# Side-chain preferences of a minibinder against a gamma carbonic anhydrase family protein

An arginine projecting from a helix of the target, met by both acidic and nonpolar binder side chains, was the most distinctive residue of the site. The target was a gamma carbonic anhydrase family protein from Alphaproteobacteria, and its partner was a helical minibinder of 94 residues. All structures and effects on binding were computed rather than measured.

Target sequence: MAVPIPALSAEYDGISPSLAGGSVAAGEGAAVLGRATLGAGARLGPFSVIRADGHYVEIGEGFHLGEHGTVHIEHEIYPTHIGHRVTAGAFAVIHACDVGDDCVIERGAVILDGAKIGSGAVITAGSVVFPRKVLEGGWIYAGVPARPVAPVSAAERDSHRDRVRAERPTGHATRRSATTLDGFVAPTARVTGDVVTGDGVGIWYGCILDAGAHRIEIGAGTNIQDNSILSCGTGDIVIGPEVTVGHNVTMSECRIEAKSLIGIGSILAPGTVVESDVLLAAGAHTEPGQRITAEQVWAGRPARPIAEMDERKRRILSATPPTYRAYAASFQSVTHRPLAG

Starting binder: PSERVERLLERFNAGNVDAIDELMDLYDEDPDELLEFLEELVRQNPSPETQRILKLYREMRAEGKDPEAAVMKGLFIIVASDEKDAMIFLNLDT

Modelled complex:
């Protein structure tokens, strides 16, 4: 028997989500947190996350967010604005950006800070829209970085929308949580098997940590952000201290050493070793067994080095773990309530 | 604004990410001069982004907090102009 995890809301800094009509259609384990405003007619898939902690999120009418889709802000710098009738697919990430009306953001697509997407654009599955890009509406965009492919008619855009809206949740069957974990474990996170965490670890909304027959070890101060999937295959997952694992990262057996940052939407192939003080850019895919050399910036599919780490980049990256520990302290101090459906 | 601030504004507005290194030095040497840079940036280029960065700087300083990492991250996002710079400065605070 599996008891469904309720869709939840919580306040941040005294501010609770504002839902048009007082309710929202939300699947199992969906979470809407903090300074979020949703227009009428939204549909939130299972384990989707709208987290408006460090800034506000404003969403128009008719928003569709697929399972494990994530909407977040950039702390104090960028809110997120989403227009009317926007459709975002499963595992999509809309991060600190401005999305115009009638856009279709397909499965696993990532839109990064400061981007502005014109009305009626289609962002194809798995594409990454780079920071501050301004994309003209009425086009199909693809790739990493996302580039215009072709103009799209309203009818063709609506065909893309309908296919995304017809996606059925695949779900993960894991319902157990490890009872010995310290730190912050979000109520919608699903943790099973031999998982060990150091002090100050945060495991965020919608995450799946499944050790299987192996072990997941997470060093002190590390944050595992919303909707990341850590699933041991044929070996352990070992993550060092002060690591940031961004939203919607997928990994199997691997090692990530101290102070590294794994970008939004990255996929770590089996056997990956990420050495210390690495920045792995959003949307990166590693190759099986790949070693990502210390103190470098890596990007792309497959991941390749593109720059050296320096004091400037390290200073910037060092702000994320403390910010997430402060967020965690806030959410640990408040009551999560069922979303009114 | 000082000649140093004017020179930094010219480099920053031209999309030269190397200006950030000097801005970090400026903050280390004289936080009031970084404030002057931010105030002039907003005056020349008023946008929600520049205004939020200035506001953040003032607030964190008033609270006795070190604003450097957050402010420089915001400035990097604004100044990055090409594909390589965007890849390097993609925001990973999620």
């Amino acid at each position: 028997m599996a008891v469904p995890i309720p869709a939840l809301s919580a306040e941040y800094d005294g501010i609770s989500p504002s839902l048009a009509g007082g309710s929202v259609a939300a699947g199992e384990g969906a979470a809407v947190l903090g300074r979020a405003t949703l227009g009428a007619g939204a549909r939130l898939g299972p384990f989707s996350v709208i987290r408006a902690d460090g800034h506000y999120v404003e969403i128009g009418e008719g928003f569709h967010l697929g399972e494990h889709g994530t909407v977040h802000i950039e702390h104090e710098i960028y809110p997120t604005h989403i227009g009317h009738r926007v459709t975002a697919g499963a595992f999509a990430v809309i991060h600190a950006c401005d999305v115009g009306d009638d856009c279709v953001i397909e499965r696993g697509a990532v839109i990064l800070d400061g981007a502005k997407i014109g009305s009626g654009a289609v962002i194809t599955a798995g594409s990454v829209v780079f920071p501050r890009k301004v994309l003209e509406g009425g086009w199909i965009y693809a790739g990493v970085p996302a580039r215009p492919v072709a103009p799209v008619s309203a009818a063709e855009r609506d065909s893309h929308r309908d296919r995304v809206r017809a996606e059925r949740p695949t779900g993960h069957a894991t319902r157990r949580s490890a009872t010995t974990l310290d730190g912050f474990v979000a109520p919608t996170a699903r943790v099973t098997g031999d998982v060990v965490t150091g002090d100050g670890v945060g495991i965020w909304y919608g995450c799946i940590l499944d050790a299987g027959a192996h072990r997941i070890e997470i060093g002190a101060g590390t944050n595992i952000q919303d909707n990341s999937i850590l699933s041991c295959g044929t070996g352990d997952i070992v993550i060092g201290p002060e690591v940031t694992v961004g939203h919607n990262v997928t990994m199997s057996e691997c090692r990530i050493e101290a102070k590294s940052l794994i970008g939004i939407g990255s996929i770590l192939a089996p056997g990956t070793v990420v050495e210390s003080d690495v920045l792995l850019a959003a949307g990166a895919h590693t190759e099986p067994g790949q070693r990502i050399t210390a103190e470098q910036v890596w990007a792309g599919r497959p991941a390749r080095p593109i720059a050296e780490m320096d004091e400037r980049k390290r200073r910037i990256l060092s702000a994320t773990p403390p910010t997430y520990r402060a967020y965690a302290a806030s959410f640990q101090s408040v009551t999560h309530r069922p979303l009114a459906g | 604004p000082s000649e140093r601030v004017e020179r930094l504004l010219e480099r920053f507005n031209a999309g030269n990410v190397d200006a950030i290194d000097e801005l970090m030095d400026l903050y280390d040497e004289d936080p009031d001069e970084l404030l002057e840079f931010l105030e002039e940036l907003v005056r020349q280029n008023p946008s929600p982004e520049t205004q939020r960065i200035l506001k953040l700087y003032r607030e964190m300083r008033a609270e006795g907090k070190d604003p450097e990492a957050a402010v420089m991250k915001g400035l990097f996002i604004i100044v990055a102009s090409d594909e390589k710079d965007a890849m390097i400065f993609l925001n990973l605070d999620t």

Each mutant was made from, and compared with, the best design up to that point, here called the parent sequence.

## The C-terminal tail and helix 5

The edit D93Y replaced the binder's Asp93, a tail residue that lay near the like charge of target Glu74 and hydrogen-bonded through its backbone to His95. Predicted binding was essentially unchanged, and the parent sequence was retained. Tyr93 rested against target Leu112, Asp113 and Pro131, but trading the acid for these contacts brought no evident gain.

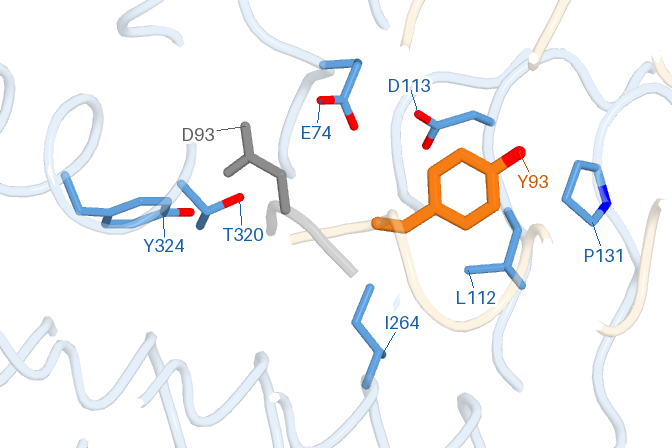
D93Y near target Glu74, Leu112, Asp113 and Pro131, with the old side chain in gray, the new one in orange and target residues in blue. Only one of the repeated predictions is pictured each time, with dashes for its possible hydrogen bonds; only those that persist from model to model count as bonds in the text.

In binder helix 5, F76E put an acid in place of Phe76, whose ring lay against target Arg312. The edit was predicted to diminish binding and was dropped. Glu76 could not be placed reliably in the model, so a preference for nonpolar character here was only a tentative inference.

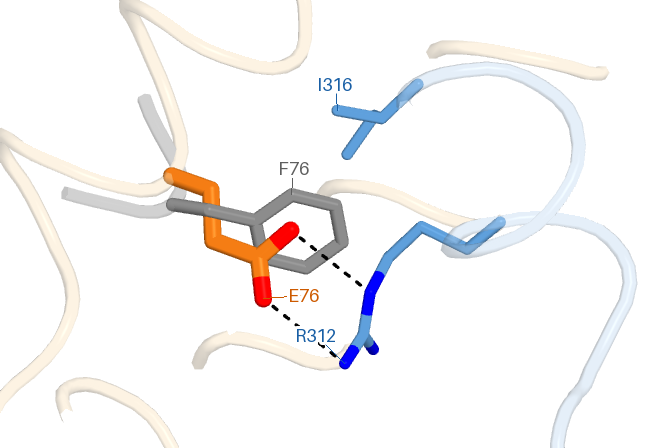
F76E beside target Arg312 and Ile316.

## Helix 6 and the adjoining tail

A double mutant combined L90S with D93I. Leu90, in binder helix 6, had touched target Leu112, Phe130, Pro131, Ala281 and Ala282, while Asp93 sat by Glu74 and His95. Predicted binding was improved, and the mutant became the parent sequence. Ser90 only grazed most of the leucine's former partners, whereas Ile93 settled against target His95, Leu112, Asp113 and Pro131; binder Phe76 lost its contact with Arg312. Isoleucine may have taken over part of the vacated surface while removing a charge repulsion, although neither edit could be credited alone.

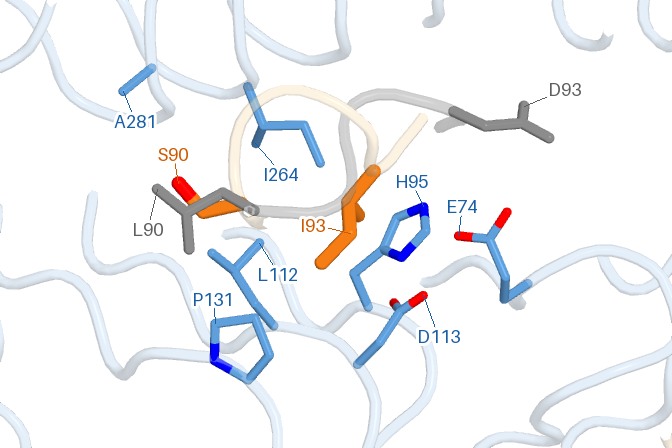
L90S and D93I among target Glu74, His95, Leu112, Asp113, Pro131 and Ala281.

N91A shortened the binder's Asn91, which had contacted target Leu279 and Ala281 and hydrogen-bonded to the backbone of the latter. This edit was predicted to boost binding greatly and was carried forward. Ala91 kept both neighbors without the hydrogen bond, and binder Ile77 gained contacts with target Asp113 and Pro131. A methyl group probably suited this tight, nonpolar spot better than an amide, which needs more room and is costly to strip of water.

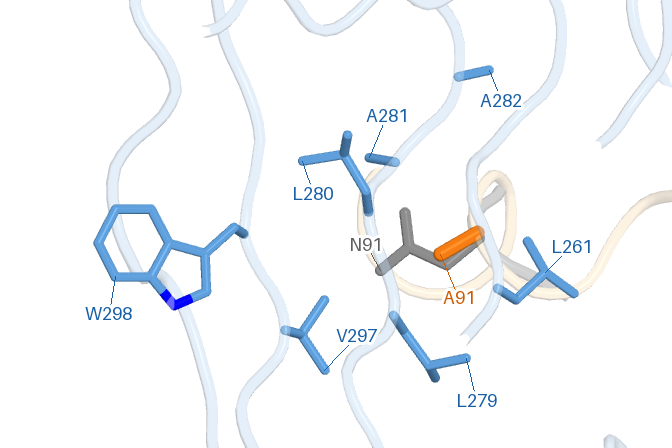
N91A facing target Leu279, Leu280, Ala281 and Val297.

The binder's terminal Thr94, altered by T94I, had lain against target Thr244, Leu261 and Thr320, with its backbone hydrogen-bonded to His247 and Tyr324. Expected affinity stayed about level, and threonine was kept. Ile94 touched target Thr320 and Tyr324 and added backbone hydrogen bonds to His72 and His95, yet the richer network conferred no apparent advantage.

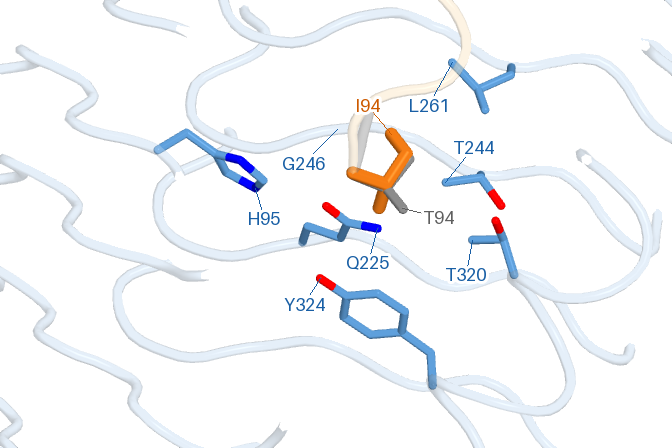
T94I surrounded by target His95, Thr244, Leu261, Thr320 and Tyr324.

A91E introduced a carboxylate where the binder's Ala91 met target Leu279 and Ala281. It was computed to be strongly unfavorable and was discarded. Glu91 touched only Leu279, and binder Ile77, Leu92 and Thr94 lost contact with target Pro131, Leu279 and Leu261, respectively. A long, charged side chain in a confined nonpolar space probably disturbed the surrounding interface.

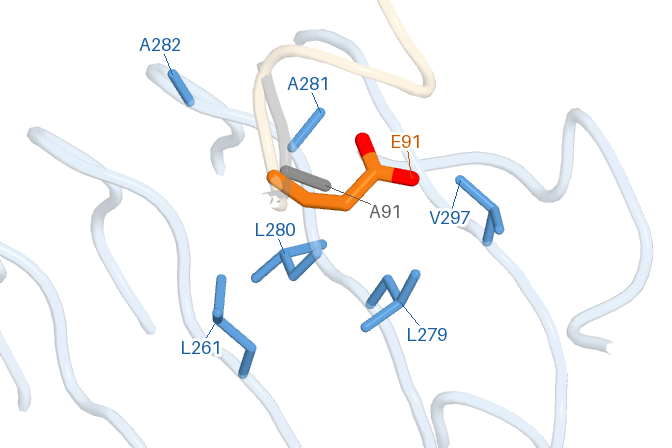
A91E facing target Leu261, Leu279 and Ala281.

T94S removed a methyl group from the binder's Thr94, the neighbor of target Thr244, Leu261 and Thr320. Predicted binding hardly moved, so the parent sequence stood. Ser94 gave up that packing but hydrogen-bonded to Thr320, while its backbone bonded to target Gln225, His247 and Tyr324. The bonds to His247 and Tyr324 persisted with threonine, isoleucine and serine alike, suggesting that the main chain mattered more here than the side chain.

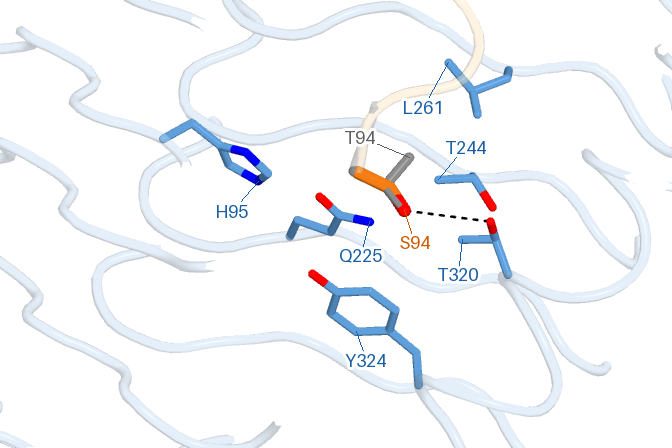
T94S near target Gln225, Thr244, Thr320 and Tyr324.

With A91V, a branched hydrocarbon replaced the binder methyl group that faced target Leu279 and Ala281. Predicted binding was reduced, and alanine remained. Val91 reached the same partners, but binder Ile77 parted from target Asp113 and Pro131, and binder Asp18 lost its salt bridge to Arg312. Since valine, asparagine and glutamate all trailed alanine, size was the likely constraint, with polarity an added penalty.

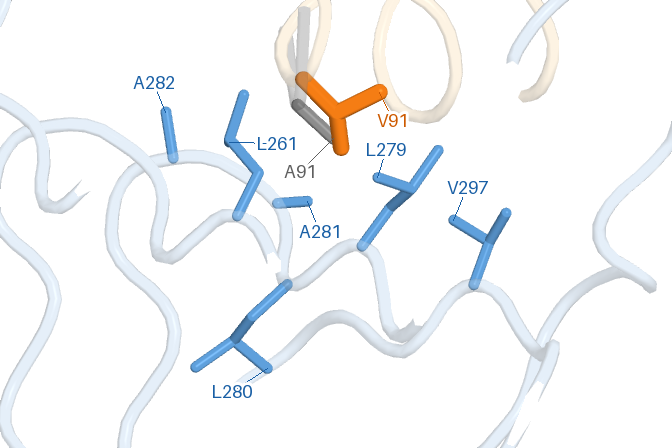
A91V against target Leu279, Ala281 and Val297.

## Helices 5 and 6 along the target's loops and helix

I77F enlarged Ile77 of binder helix 5, which nestled among target Tyr78, Asp113, Pro131 and Arg132. The edit was expected to reduce affinity and was not adopted. Phe77 kept Asp113 and Arg132, reached Gly114 and formed a backbone hydrogen bond to Arg132, but left Tyr78 and Pro131. Binder Arg52 and Ala86 also lost touch with target Pro79 and Phe130, so accommodating the rigid ring may have shifted the binder.

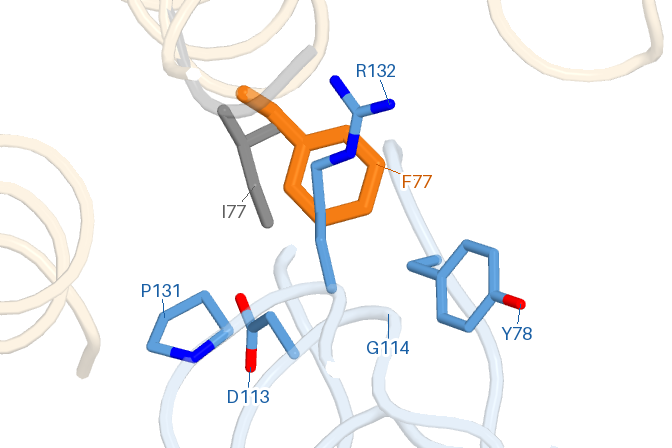
Binder edit I77F among target Tyr78, Asp113, Gly114, Pro131 and Arg132.

F89A removed the ring of Phe89, in binder helix 6, from its place against target Pro131. The change was computed to be favorable and entered the parent sequence. Ala89 scarcely reached Pro131, but binder Ala69 now met target Ile316 and Ala319, and binder Ile78 met Arg132. Some packing against target Glu74, Pro131 and Ala307 was lost. The benefit was plausibly indirect, with reduced bulk allowing helix 5 to settle differently.

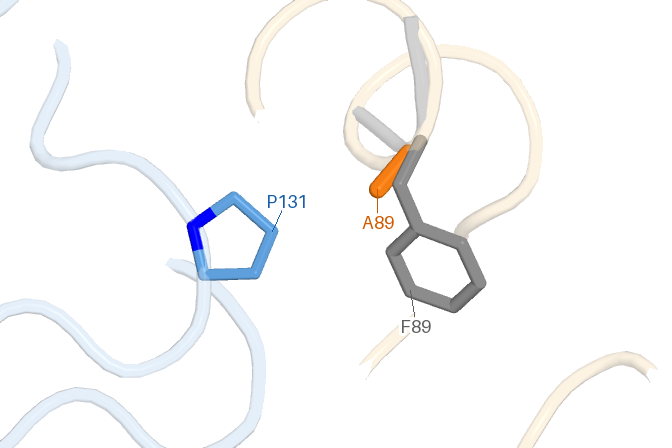
F89A next to target Pro131.

I88Q placed an amide at the binder's Ile88, which leaned on target Lys313. It was computed to be roughly neutral and was not retained. Gln88 hydrogen-bonded to Lys313 and touched Ala307, so a polar interaction may have compensated for the lost packing against the lysine.

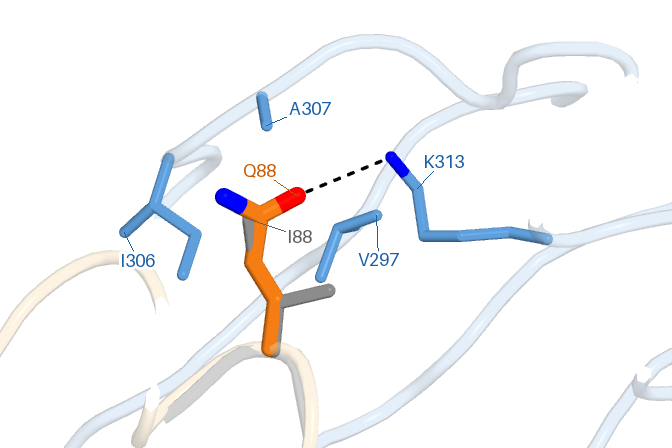
I88Q near target Ile306, Ala307 and Lys313.

E68L and I93L were made together. Binder Glu68 had formed a salt bridge with target Arg315, and Ile93 had covered target His95, Leu112, Asp113 and Pro131. The pair left predicted binding much as before, and the parent sequence was kept. Leu68 lay along Arg315, while Leu93 retained only Leu112 and Asp113. Nonpolar contact with the arginine may have substituted for the ion pair, though opposing effects of the two edits could not be excluded.

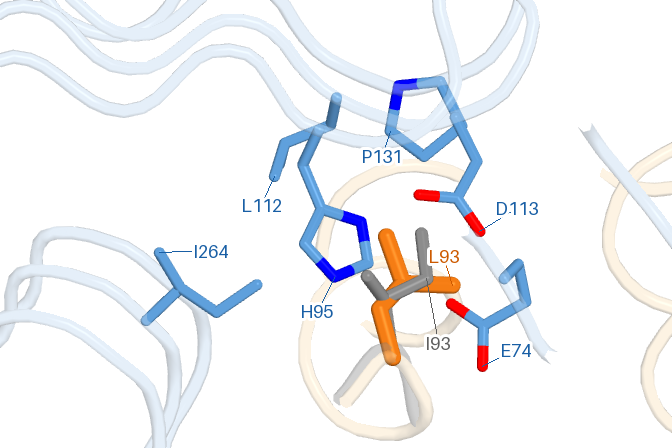
I93L beside target His95, Leu112, Asp113 and Pro131.

F76I changed the binder's Phe76, which in this parent sequence rested on target Ile316. No appreciable change in affinity was predicted, and phenylalanine stayed. Ile76 only brushed Ile316, and binder Ala69 drew away from target Ile316 and Ala319. Set beside F76E, which was made in an earlier background, this suggested that the ring was dispensable provided the side chain remained nonpolar.

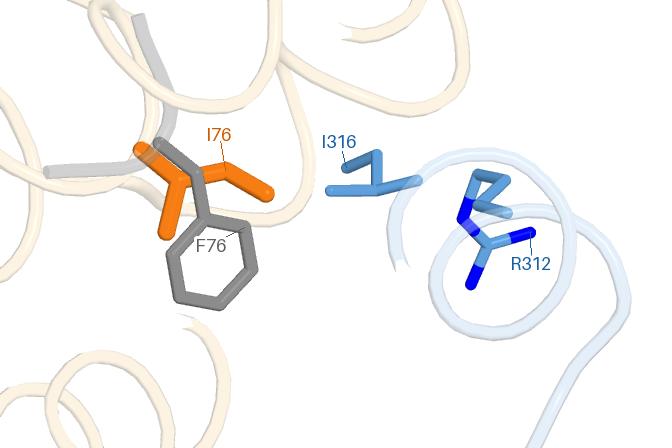
F76I beside target Arg312 and Ile316.

S90A deleted the hydroxyl of the binder's Ser90, a residue that touched target Phe130 and hydrogen-bonded to the backbone of Ala282. Predicted binding was effectively unchanged, leaving serine in place. Ala90 contacted Phe130 and Pro131. Either small residue apparently fitted, and the hydrogen bond seemed to offer little net benefit.

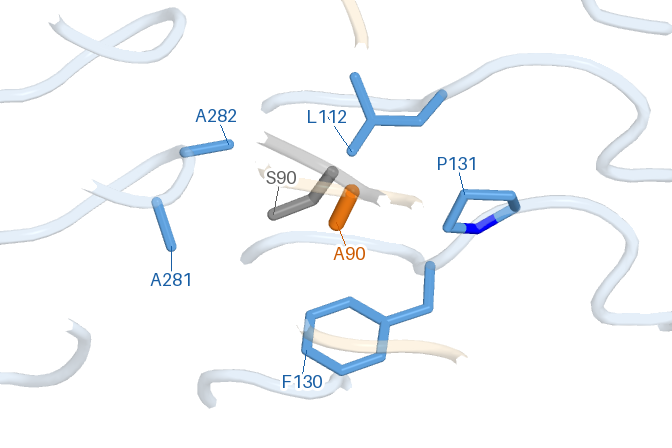
S90A among target Phe130, Pro131, Ala281 and Ala282.

## Charged residues of helices 2, 4 and 6

Another mutant paired D21Q with R52V. Asp21, in binder helix 2, had formed a salt bridge with target Arg312 while lying near the like-charged Asp310. Arg52, in helix 4, had touched target Ile77 and Pro79 and hydrogen-bonded to the backbone of that isoleucine. Computed binding was comparable to that of the parent sequence, which was retained. Gln21 made only glancing contact with Arg312, and Val52 kept only the packing against target Ile77. Relief of repulsion, including that between binder Glu59 and target Glu76, may have offset the lost polar bonds, but the edits were not tested separately.

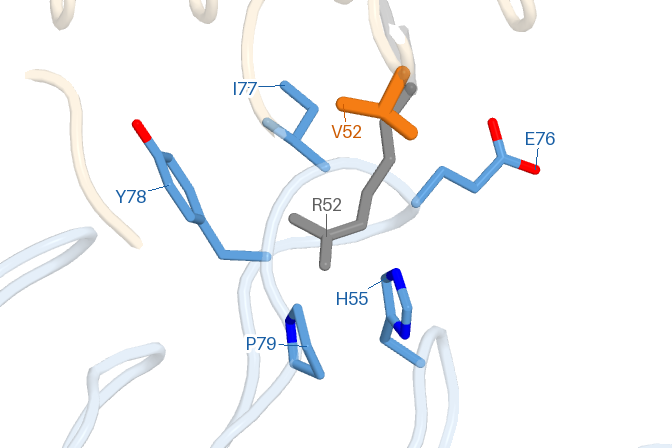
R52V near target His55, Glu76, Ile77, Tyr78 and Pro79.

K84R exchanged one basic residue for another in binder helix 6, where Lys84 hydrogen-bonded to the backbone of target Ile306. The edit had little predicted effect on binding and was not carried forward. Arg84 preserved the bond and also lay against Ile306, so the two side chains probably served the same role.

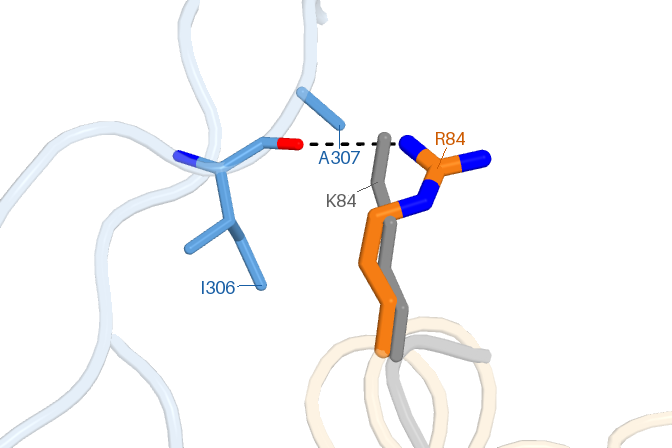
K84R alongside target Ile306 and Ala307.

## The interface as a whole

The best design carried F89A, L90S, N91A and D93I, and its predicted binding was greatly improved over that of the starting binder.

Final binder: PSERVERLLERFNAGNVDAIDELMDLYDEDPDELLEFLEELVRQNPSPETQRILKLYREMRAEGKDPEAAVMKGLFIIVASDEKDAMIASALIT

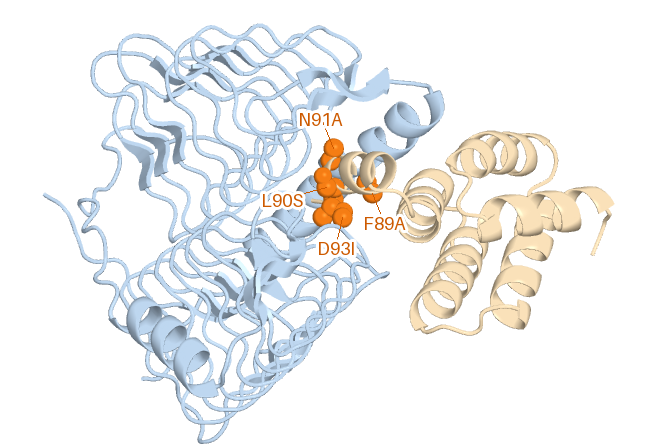
The final complex, with the target in pale blue, the binder in pale orange and side chains that differ from the start as orange spheres.

The predictions favored small side chains along binder helix 6, above all alanine at position 91 against target Leu279 and Ala281, and also alanine at 89. Serine or alanine suited position 90 in company with an aliphatic residue at 93, beside target Leu112 and Asp113. In helix 5 they favored isoleucine over phenylalanine at 77 and a nonpolar residue at 76, while the terminal residue appeared to anchor through its backbone to target His247 and Tyr324.

Binder acids and Met24 faced target Arg312 and Arg315, and binder Met87 lay against Phe130, Ala299 and Ile306, although most of these contacts went untested. Binder positions 21, 52, 68, 84 and 88 tolerated the edits tried. The predictions argued against an acid at 76, an aromatic ring at 77 or 89 and, most strongly, a larger side chain at 91, especially a polar or charged one.